Side-chain replacements at the interface of a minibinder for a GreA/GreB C-terminal domain protein

The target is the transcription elongation factor GreA/GreB C-terminal domain-containing protein from Oribacterium sp. C9, and the sequence shown may be one domain of it. The site poses a mixed chemical problem. Exposed strand edges offer backbone groups that need hydrogen-bonding partners, greasy and aromatic side chains lie between them, and acidic and basic residues sit close together around both. A binder has to cover the hydrophobic parts, pair with the strands and place its own charges so that they meet opposite ones. The structures and the binding outcomes described here all come from computation; none has been measured in a laboratory.

Target sequence: MEPYRELADAEIEARKIEAESIVAESKKAEEESIAAEKAAAEAKEKLGYDTGITYEQLARNPEDYRGEKIKFTGTVLQVIESSSEIQLRLATSKGYDDVIYCKYSPDIVSSRILEDDRITVYGKSSGTVSYQSTLGGKITIPGMHVDKIDLKNK
Starting minibinder sequence: QNYRYGFTLAEDQDGERYVIVMLEYDDPPDTYIQFFPLDSLSEEELLERFDEFAENFGFDPYTEEEREEFLEAVREAR

This is the structural model for those sequences.
């Protein structure tokens, strides 16, 4: 007498499909939980850069703030790219008068930052950066080493 | 005085090429950067700017070896 309750090939396949679906759902839920934890940790870390240090404070007393965490939002004026390092000037005010010199590794971004992009930079004050302008005059502005960049308006 | 310098080839997003000279002091820590546009200046003009960079920021004059290294970087970039 054959057992009438033995699983047919179609029922075995259906159980395999269901098991694979359960595993896929469990993996997706785990990935979403990990992503949420990472996003929350990143947001908390970014709050540490919100120190309230202003451009004016950096410009007037740069040595007082060297190494301090800072955050600025502005418009990209110029990007200079080399093989290991990107340098950019960020206008932190509408008049383009308050410019901070930013240096960062391309590894911290997933896509290139372009001129006229609006970004937020999170990093540490490096004091001042001095350079000779195209017209030969000396320019001294605040500098920072950037740890993180948020690109606005994708 | 203790500092490091180097010559880095770089390019802006309009396609202008530069040799970047960066001088980093360690006490007090400070950074001085000069961009030398390769496409618009002769070797003589670039060398003049190189010398002026030191003078304008109060550095010791460059040695002949440093001047030769700068010119070599310019020539290799071109």
């Amino acid at each position: 007498m054959e057992p009438y309750r033995e699983l047919a090939d179609a029922e075995i396949e259906a159980r395999k499909i269901e098991a694979e679906s359960i595993v896929a759902e469990s993996k997706k839920a785990e990935e979403e939980s990990i992503a949420a934890e990472k996003a929350a940790a990143e947001a908390k870390e970014k709050l540490g850069y919100d120190t309230g240090i202003t451009y004016e404070q950096l410009a007037r007393n740069p040595e007082d703030y060297r190494g301090e965490k800072i955050k600025f939002t502005g418009t990209v004026l110029q990007v200079i790219e080399s093989s290991s390092e990107i340098q950019l000037r960020l206008a932190t005010s509408k008049g383009y008068d308050d410019v901070i010199y930013c240096k960062y590794s391309p590894d911290i971004v997933s896509s290139r930052i372009l001129e006229d992009d609006r970004i937020t930079v999170y990093g540490k004050s490096s004091g001042t950066v001095s350079y000779q302008s195209t017209l030969g005059g000396k320019i001294t502005i605040p500098g920072m080493h950037v740890d993180k960049i948020d690109l606005k308006n994708k | 005085q203790n500092y490091r310098y180097g010559f880095t080839l770089a390019e802006d997003q309009d396609g202008e090429r530069y040799v970047i000279v960066m001088l980093e002091y360690d006490d007090p820590p400070d950074t001085y950067i000069q961009f030398f546009p390769l496409d618009s200046l002769s070797e003589e003009e670039l060398l003049e700017r190189f010398d002026e960079f030191a003078e304008n920021f109060g550095f010791d004059p460059y040695t002949e070896e440093e001047r030769e290294e700068f010119l070599e970087a310019v020539r290799e970039a071109r």

In the starting model, the binder lays strands against the target's strands. Binder E11 pairs with target E81 backbone to backbone, and binder T31 and I33 do the same with target S130. Binder I33 and F35 cover target Y101, with V129 and I80 alongside. Binder Q13, in a loop, reaches target V79, L114 and the backbone of I113 and E115. Binder F57, on a helix, lies over target S130, Y131 and K138. Each mutant below is compared with the best design so far, called the template, which at first is this starting design.

The first mutant carries F57M, on the binder's first helix. Introduce this replacement and what you get is a predicted decline in binding, so the template stays as it is. F57 rests on target S130, Y131 and K138, whereas the model gives no trustworthy placement for M57. Methionine is also hydrophobic, so the loss of the aromatic ring may be what matters, but the contacts cannot settle it.

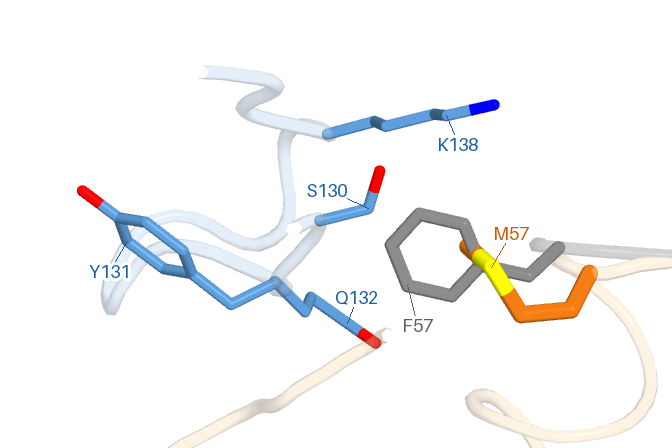
Close-up of F57M laid onto the earlier design's pose, with the old side chain in gray, the new one in orange and target residues S130, Y131, Q132 and K138 in blue. The close-ups each come from a single predicted structure, whose polar contacts are dashed; the text goes by what most predictions agree on, which may be fewer bonds.

The next mutant carries M22E, on the binder's second strand. The binder bearing it is predicted to engage the target more tightly than the template does, and M22E is carried forward. M22 makes only slight contact with target E85 and K103; E22 forms a salt bridge with K103. The gain comes despite losses elsewhere: binder E24 gives up its own salt bridge with K103, D30 its hydrogen bond to T128, and F35 its contact with Y101. A likely reason is that an acid suits the basic K103 better than a neutral side chain does.

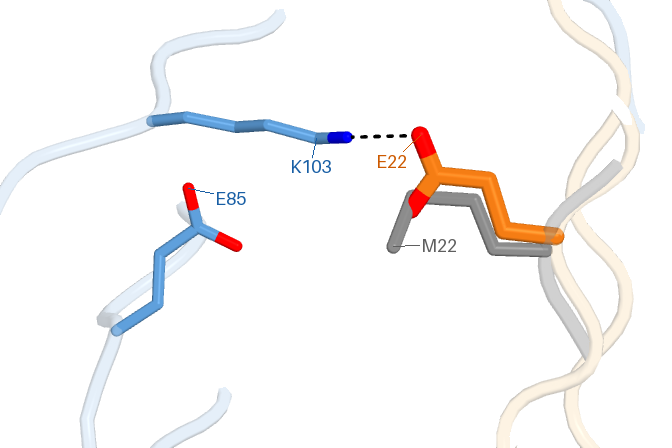
Close-up of M22E, with target residues E85 and K103.

I20M changes a neighbouring position on the same binder strand. With this replacement, binding is predicted to improve, and I20M joins M22E in the template. I20 lightly touches target I80 and Q87, and M20 lightly touches Q87 alone. Elsewhere, binder Q34 gains a side-chain hydrogen bond to the backbone of target Q132, while A10 loses its packing against S82. The change at position 20 itself is too small to explain the gain, and whether the new Q34 bond accounts for it is uncertain.

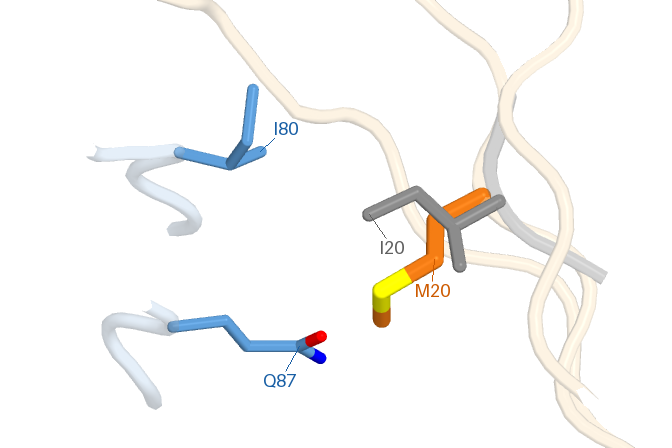
Close-up of I20M, with target residues I80 and Q87.

A double mutant combines A10G, on the binder's first strand, with F57V, on the helix. Relative to the template, A10G+F57V is predicted to weaken the association with the target, and neither replacement is kept. G10 touches target I80, E81 and S82 as lightly as A10 does. At the other position, F57 packs against S130, Y131, Q132 and K138, while V57 holds no steady contact. Valine is probably too small to replace phenylalanine here, though the pair was tested together and the loss cannot be assigned to either member.

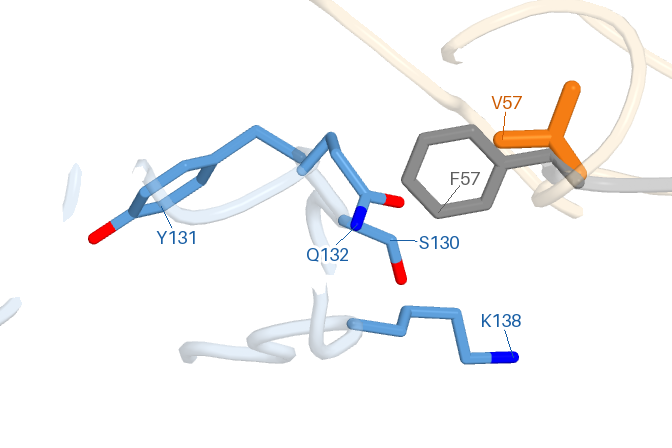
Close-up of F57V, with target residues S130, Y131, Q132 and K138.

Q13L replaces a polar loop residue of the binder with a greasy one. Introduce it and what you get is an expected decline in binding; the template keeps Q13. The glutamine packs on target V79 and L114 while its side chain hydrogen-bonds to the backbone of I113 and E115. L13 still covers V79 and L114, and reaches E81 too, but it cannot make those hydrogen bonds. Their loss is the probable cost, since the hydrophobic contact survives.

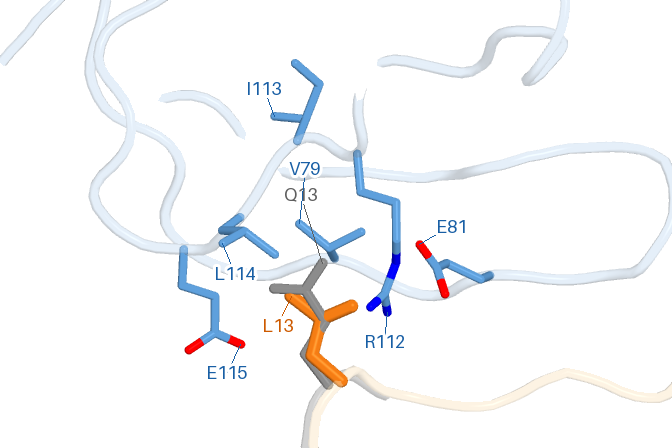
Close-up of Q13L, with target residues V79, E81, R112, I113, L114 and E115.

Q13E puts an acid at the same loop position, close to glutamine in size but negatively charged. The binder bearing it is predicted to engage the target far less tightly than the template does, so Q13 remains. The model offers no reliable position for E13, which leaves the fate of the old contacts with V79, L114, I113 and E115 unknown. Repulsion from the target's acidic E81 and E115 is a plausible cause.

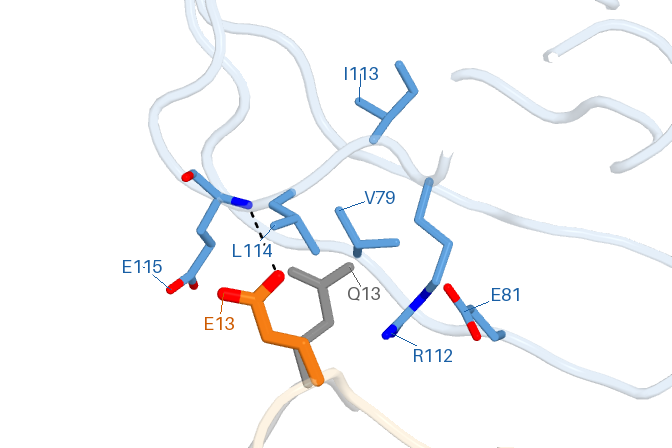
Close-up of Q13E, with target residues V79, E81, R112, I113, L114 and E115.

Another double mutant joins I33K, on the binder's third strand, to F57A, on the helix. With I33K+F57A, binding is predicted to weaken greatly, and the template is unchanged. I33 packs against target Y101 and V129 and pairs through its backbone with S130; F57 covers S130, Y131, Q132 and K138. Neither new side chain has a dependable modelled position. Both replacements remove hydrophobic bulk from places that use it, which may explain the large loss, but the shares of each cannot be separated.

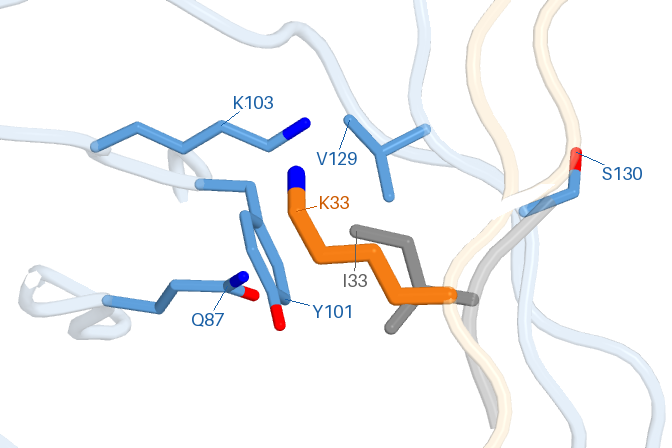
Close-up of I33K laid onto the earlier design's pose, with target residues Q87, Y101, K103, V129 and S130.

F57M returns, now on a template that carries M22E and I20M. Relative to that template, it is predicted to strengthen the association with the target, and M57 is carried forward. F57 packs on target S130, Y131, Q132 and K138; M57 keeps all of these except S130, and binder F53 now packs on Q132 as well. A flexible, hydrophobic methionine evidently can serve here in the model. Why the same replacement fares differently on the two templates is not clear from the contacts.

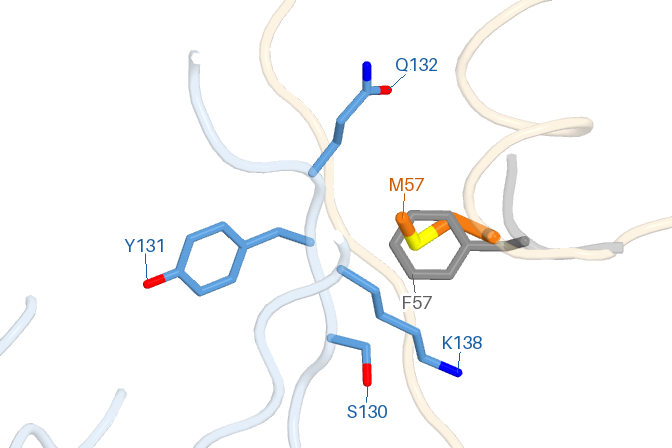
Close-up of F57M on the later template, with target residues S130, Y131, Q132 and K138.

The next mutant pairs Q13H, in the binder's loop, with E24L, on its second strand. Introduce Q13H+E24L and what you get is a predicted decline in binding; both original residues stay. H13 still packs on target V79 and L114, adds E81, and hydrogen-bonds to E81 and R112, but it loses the bonds to the backbone of I113 and E115. E24 only brushes K103, and L24 makes no steady contact. The lost backbone bonds may matter most, though the pairing leaves this open.

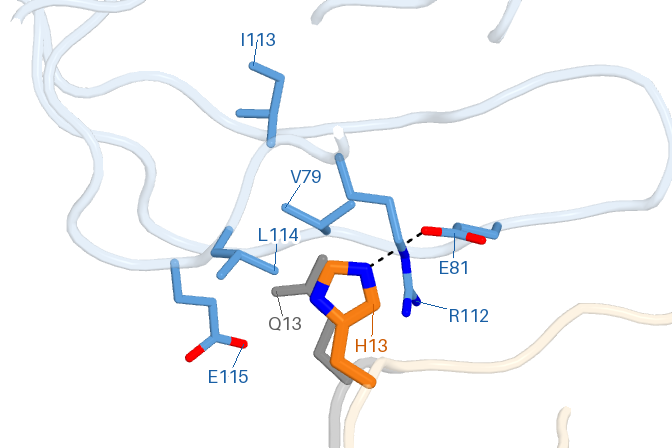
Close-up of Q13H, with target residues V79, E81, R112, I113, L114 and E115.

E16Q removes a negative charge from the binder's second strand. The binder bearing it is predicted to engage the target about as tightly as the template does, and the replacement is not adopted. Neither E16 nor Q16 holds any steady contact with the target. A position this far from the partner would be expected to have little direct say in binding.

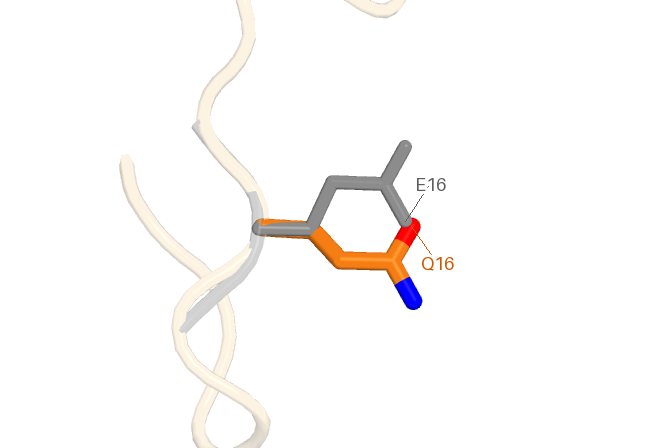
Close-up of E16Q, where no target residue is close enough to be drawn.

A10L enlarges a small residue on the binder's first strand. With this replacement, binding is predicted to weaken greatly, so A10 stays. A10 lightly touches target I80, E81 and S82, while L10 packs firmly on I80 and S82. Binder D30 also gains a hydrogen bond to T128, but P29 loses its packing on R66. The added contact does not pay off, perhaps because leucine is too bulky for a strand that lies so close to the target.

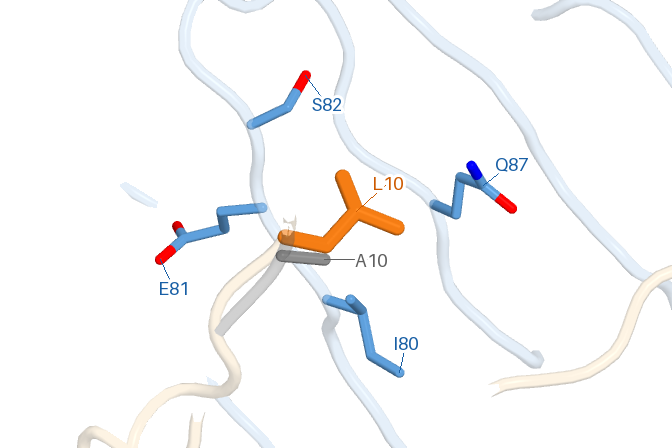
Close-up of A10L, with target residues I80, E81, S82 and Q87.

E22S tests the acid introduced earlier on the binder's second strand. Relative to the template, it is predicted to weaken the association with the target by a wide margin, and E22 is retained. E22 forms a salt bridge with target K103; S22 has no reliably modelled position. Serine carries no charge and is shorter, so it cannot replace that salt bridge, which is the likeliest source of the loss.

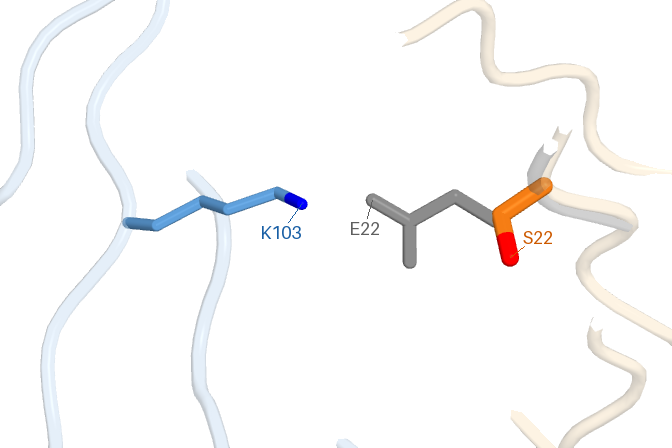
Close-up of E22S laid onto the earlier design's pose, with target residue K103.

Y32K exchanges an aromatic residue on the binder's third strand for a basic one. Introduce it and what you get is a large predicted decline in binding; the template keeps Y32. The tyrosine packs on target S130, whereas K32 lies near K138, which has the same charge. Binder N56 gains a hydrogen bond to Q132 and M57 gains packing on S130, while F53 loses its contact with Q132. Repulsion between the two lysines, along with the lost aromatic surface, probably outweighs those gains.

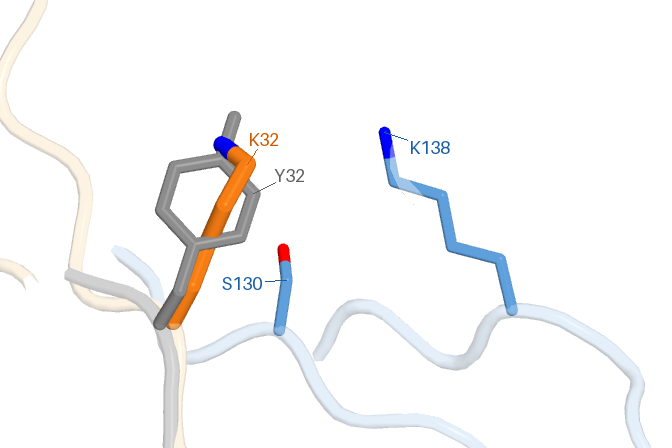
Close-up of Y32K, with target residues S130 and K138.

M57Q keeps a side chain of similar length on the binder's helix but makes it polar. The binder bearing it is predicted to engage the target far less tightly than the template does, and M57 stays. M57 packs on target Y131, Q132 and K138; Q57 only grazes K138. Binder Q34 and F53 also lose their contacts with Q132, although D30 gains a hydrogen bond to T128 and Y32 now packs on K138. A polar amide seems a poor substitute for a hydrophobic side chain here.

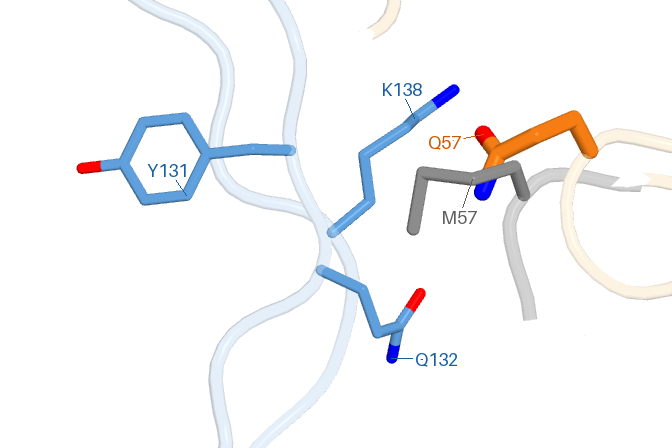
Close-up of M57Q, with target residues Y131, Q132 and K138.

N56Q lengthens the neighbouring helix residue while keeping its amide. With this replacement, binding is predicted to hold steady, and the template is left alone. N56 packs on target Q132 and its side chain hydrogen-bonds to the backbone of G136. Q56 loses that bond but packs on both Q132 and G136, while binder P29 loses its packing on R66. The extra packing may compensate for the lost bond.

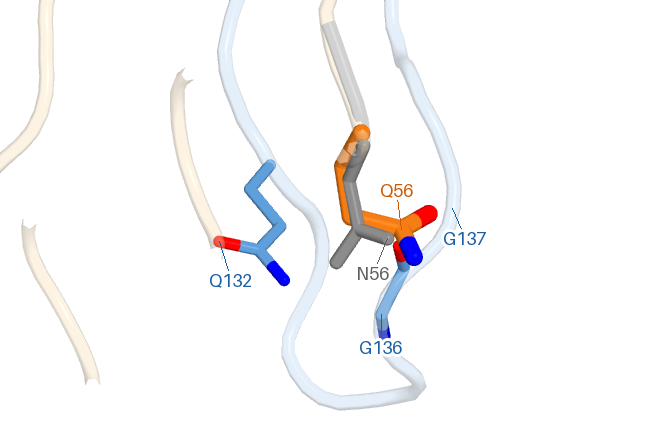
Close-up of N56Q, with target residues Q132, G136 and G137.

M57S places a small polar residue on the helix. Relative to the template, it is predicted to weaken the association with the target greatly, so M57 remains. The methionine's contacts with target Y131, Q132 and K138 disappear, and S57 finds no steady contact of its own. Binder F53 also leaves Q132, while Y32 moves onto K138. Serine is probably too short, as well as too polar, to fill the space.

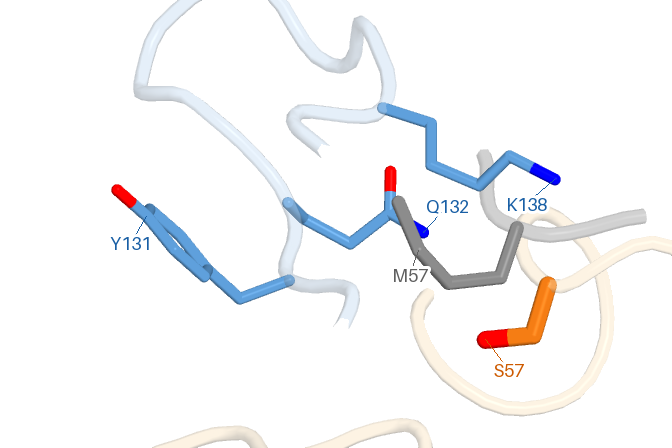
Close-up of M57S, with target residues Y131, Q132 and K138.

A further double mutant combines E24L, on the binder's second strand, with D30Q, on its third. Introduce E24L+D30Q and what you get is a large predicted decline in binding, and neither is kept. E24 only brushes target K103, and D30 only brushes T128 and S130; the replacements have no trustworthy placement. Both remove negative charge near a site that contains basic K103, which may contribute, but such light contacts do not explain so large a loss, nor can it be divided between the two.

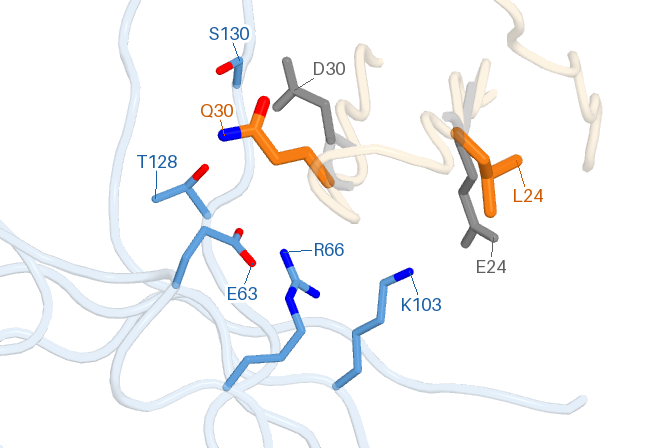
Close-up of E24L+D30Q laid onto the earlier design's pose, with target residues E63, R66, K103, T128 and S130.

L9V trims a hydrophobic residue on the binder's first strand. The binder bearing it is predicted to engage the target about as tightly as the template does, and L9 is retained. L9 lightly touches target E81 and S82, while V9 lightly touches S82 alone. Binder D30 gains a hydrogen bond to T128, with no clear benefit. The position contributes little contact in either form, which fits the small effect.

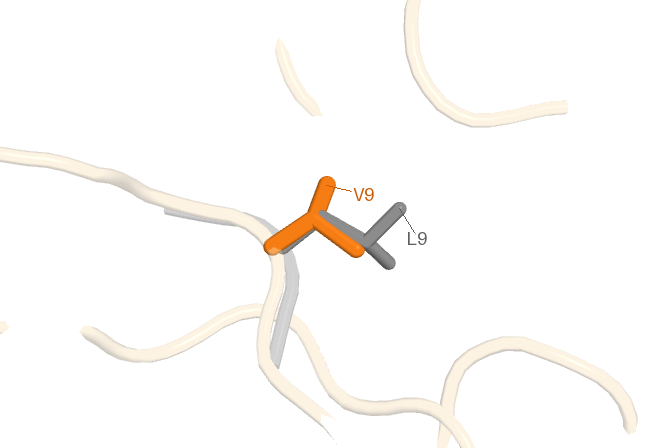
Close-up of L9V, where no target residue is close enough to be drawn.

The next mutant combines E11R, on the binder's first strand, with F35L, on its third. With E11R+F35L, binding is predicted to improve, and both replacements enter the template. R11 keeps the backbone pairing with target E81, and L35 still packs on I80 as F35 does. Binder N56 also gains a hydrogen bond to Q132. Exchanging an acid for a base beside the acidic E81 is a plausible source of the gain, but the two replacements were never tested apart, so neither earns sole credit.

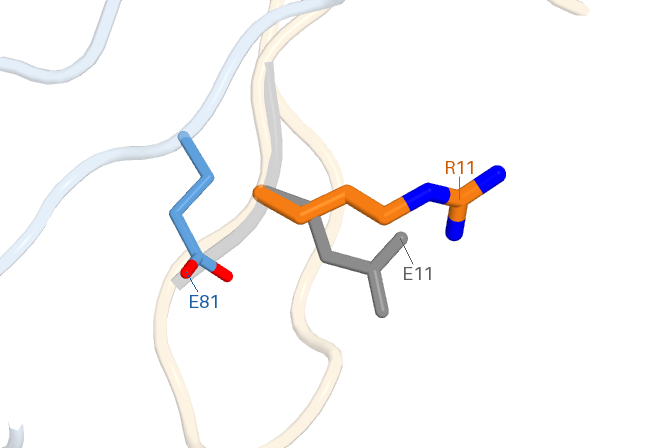
Close-up of E11R, with target residue E81.

That last template is the best design overall. It carries E11R, I20M, M22E, F35L and F57M, and it is predicted to bind far better than the starting design.

Final minibinder sequence: QNYRYGFTLARDQDGERYVMVELEYDDPPDTYIQLFPLDSLSEEELLERFDEFAENMGFDPYTEEEREEFLEAVREAR

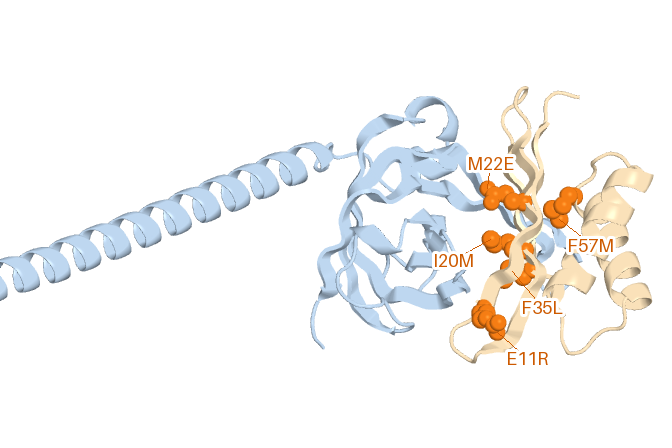
The whole final complex, with the target in pale blue, the binder in pale orange and the side chains that differ from the start as orange spheres.

What this target wants, as far as the predictions show, is a strand-paired binder with each kind of side chain in its proper place. The backbone pairing of binder R11 with target E81, and of T31 and I33 with S130, runs through the final model. At position 13 the predictions favor glutamine, which covers target V79 and L114 while bonding to the backbone of I113 and E115. Leucine keeps the cover without the bonds and fares worse, and an acid fares much worse. Histidine also loses, though only in company with E24L.

Position 22 favors an acid facing target K103: glutamate is predicted to beat both methionine and serine, even with E85 nearby. Position 57 favors a sizeable hydrophobic residue over target Y131, Q132 and K138. Methionine is preferred to phenylalanine only on the later template, and glutamine and serine are strongly disfavored. Valine and alanine appear only in losing pairs, so their own effects remain uncertain. Position 32 favors tyrosine over lysine, which meets the like charge of K138. Position 33 holds isoleucine against Y101 and V129; lysine there is suspect, but it was tested only alongside F57A.

Position 10 favors a small residue, since leucine is strongly disfavored despite touching more of the target; glycine was tried only beside F57V. Methionine at position 20 is favored over isoleucine for reasons the contacts leave unclear. Arginine at 11 and leucine at 35 are favored as a pair. Positions 9, 16 and 56 tolerate the conservative changes tried. Changes that remove the acids at 24 and 30 are best treated with caution, because they appear only in losing combinations. Above all, the predictions advise against placing a charge beside its like, giving up hydrogen bonds to the target's backbone for grease alone, or assuming that more contact means tighter binding.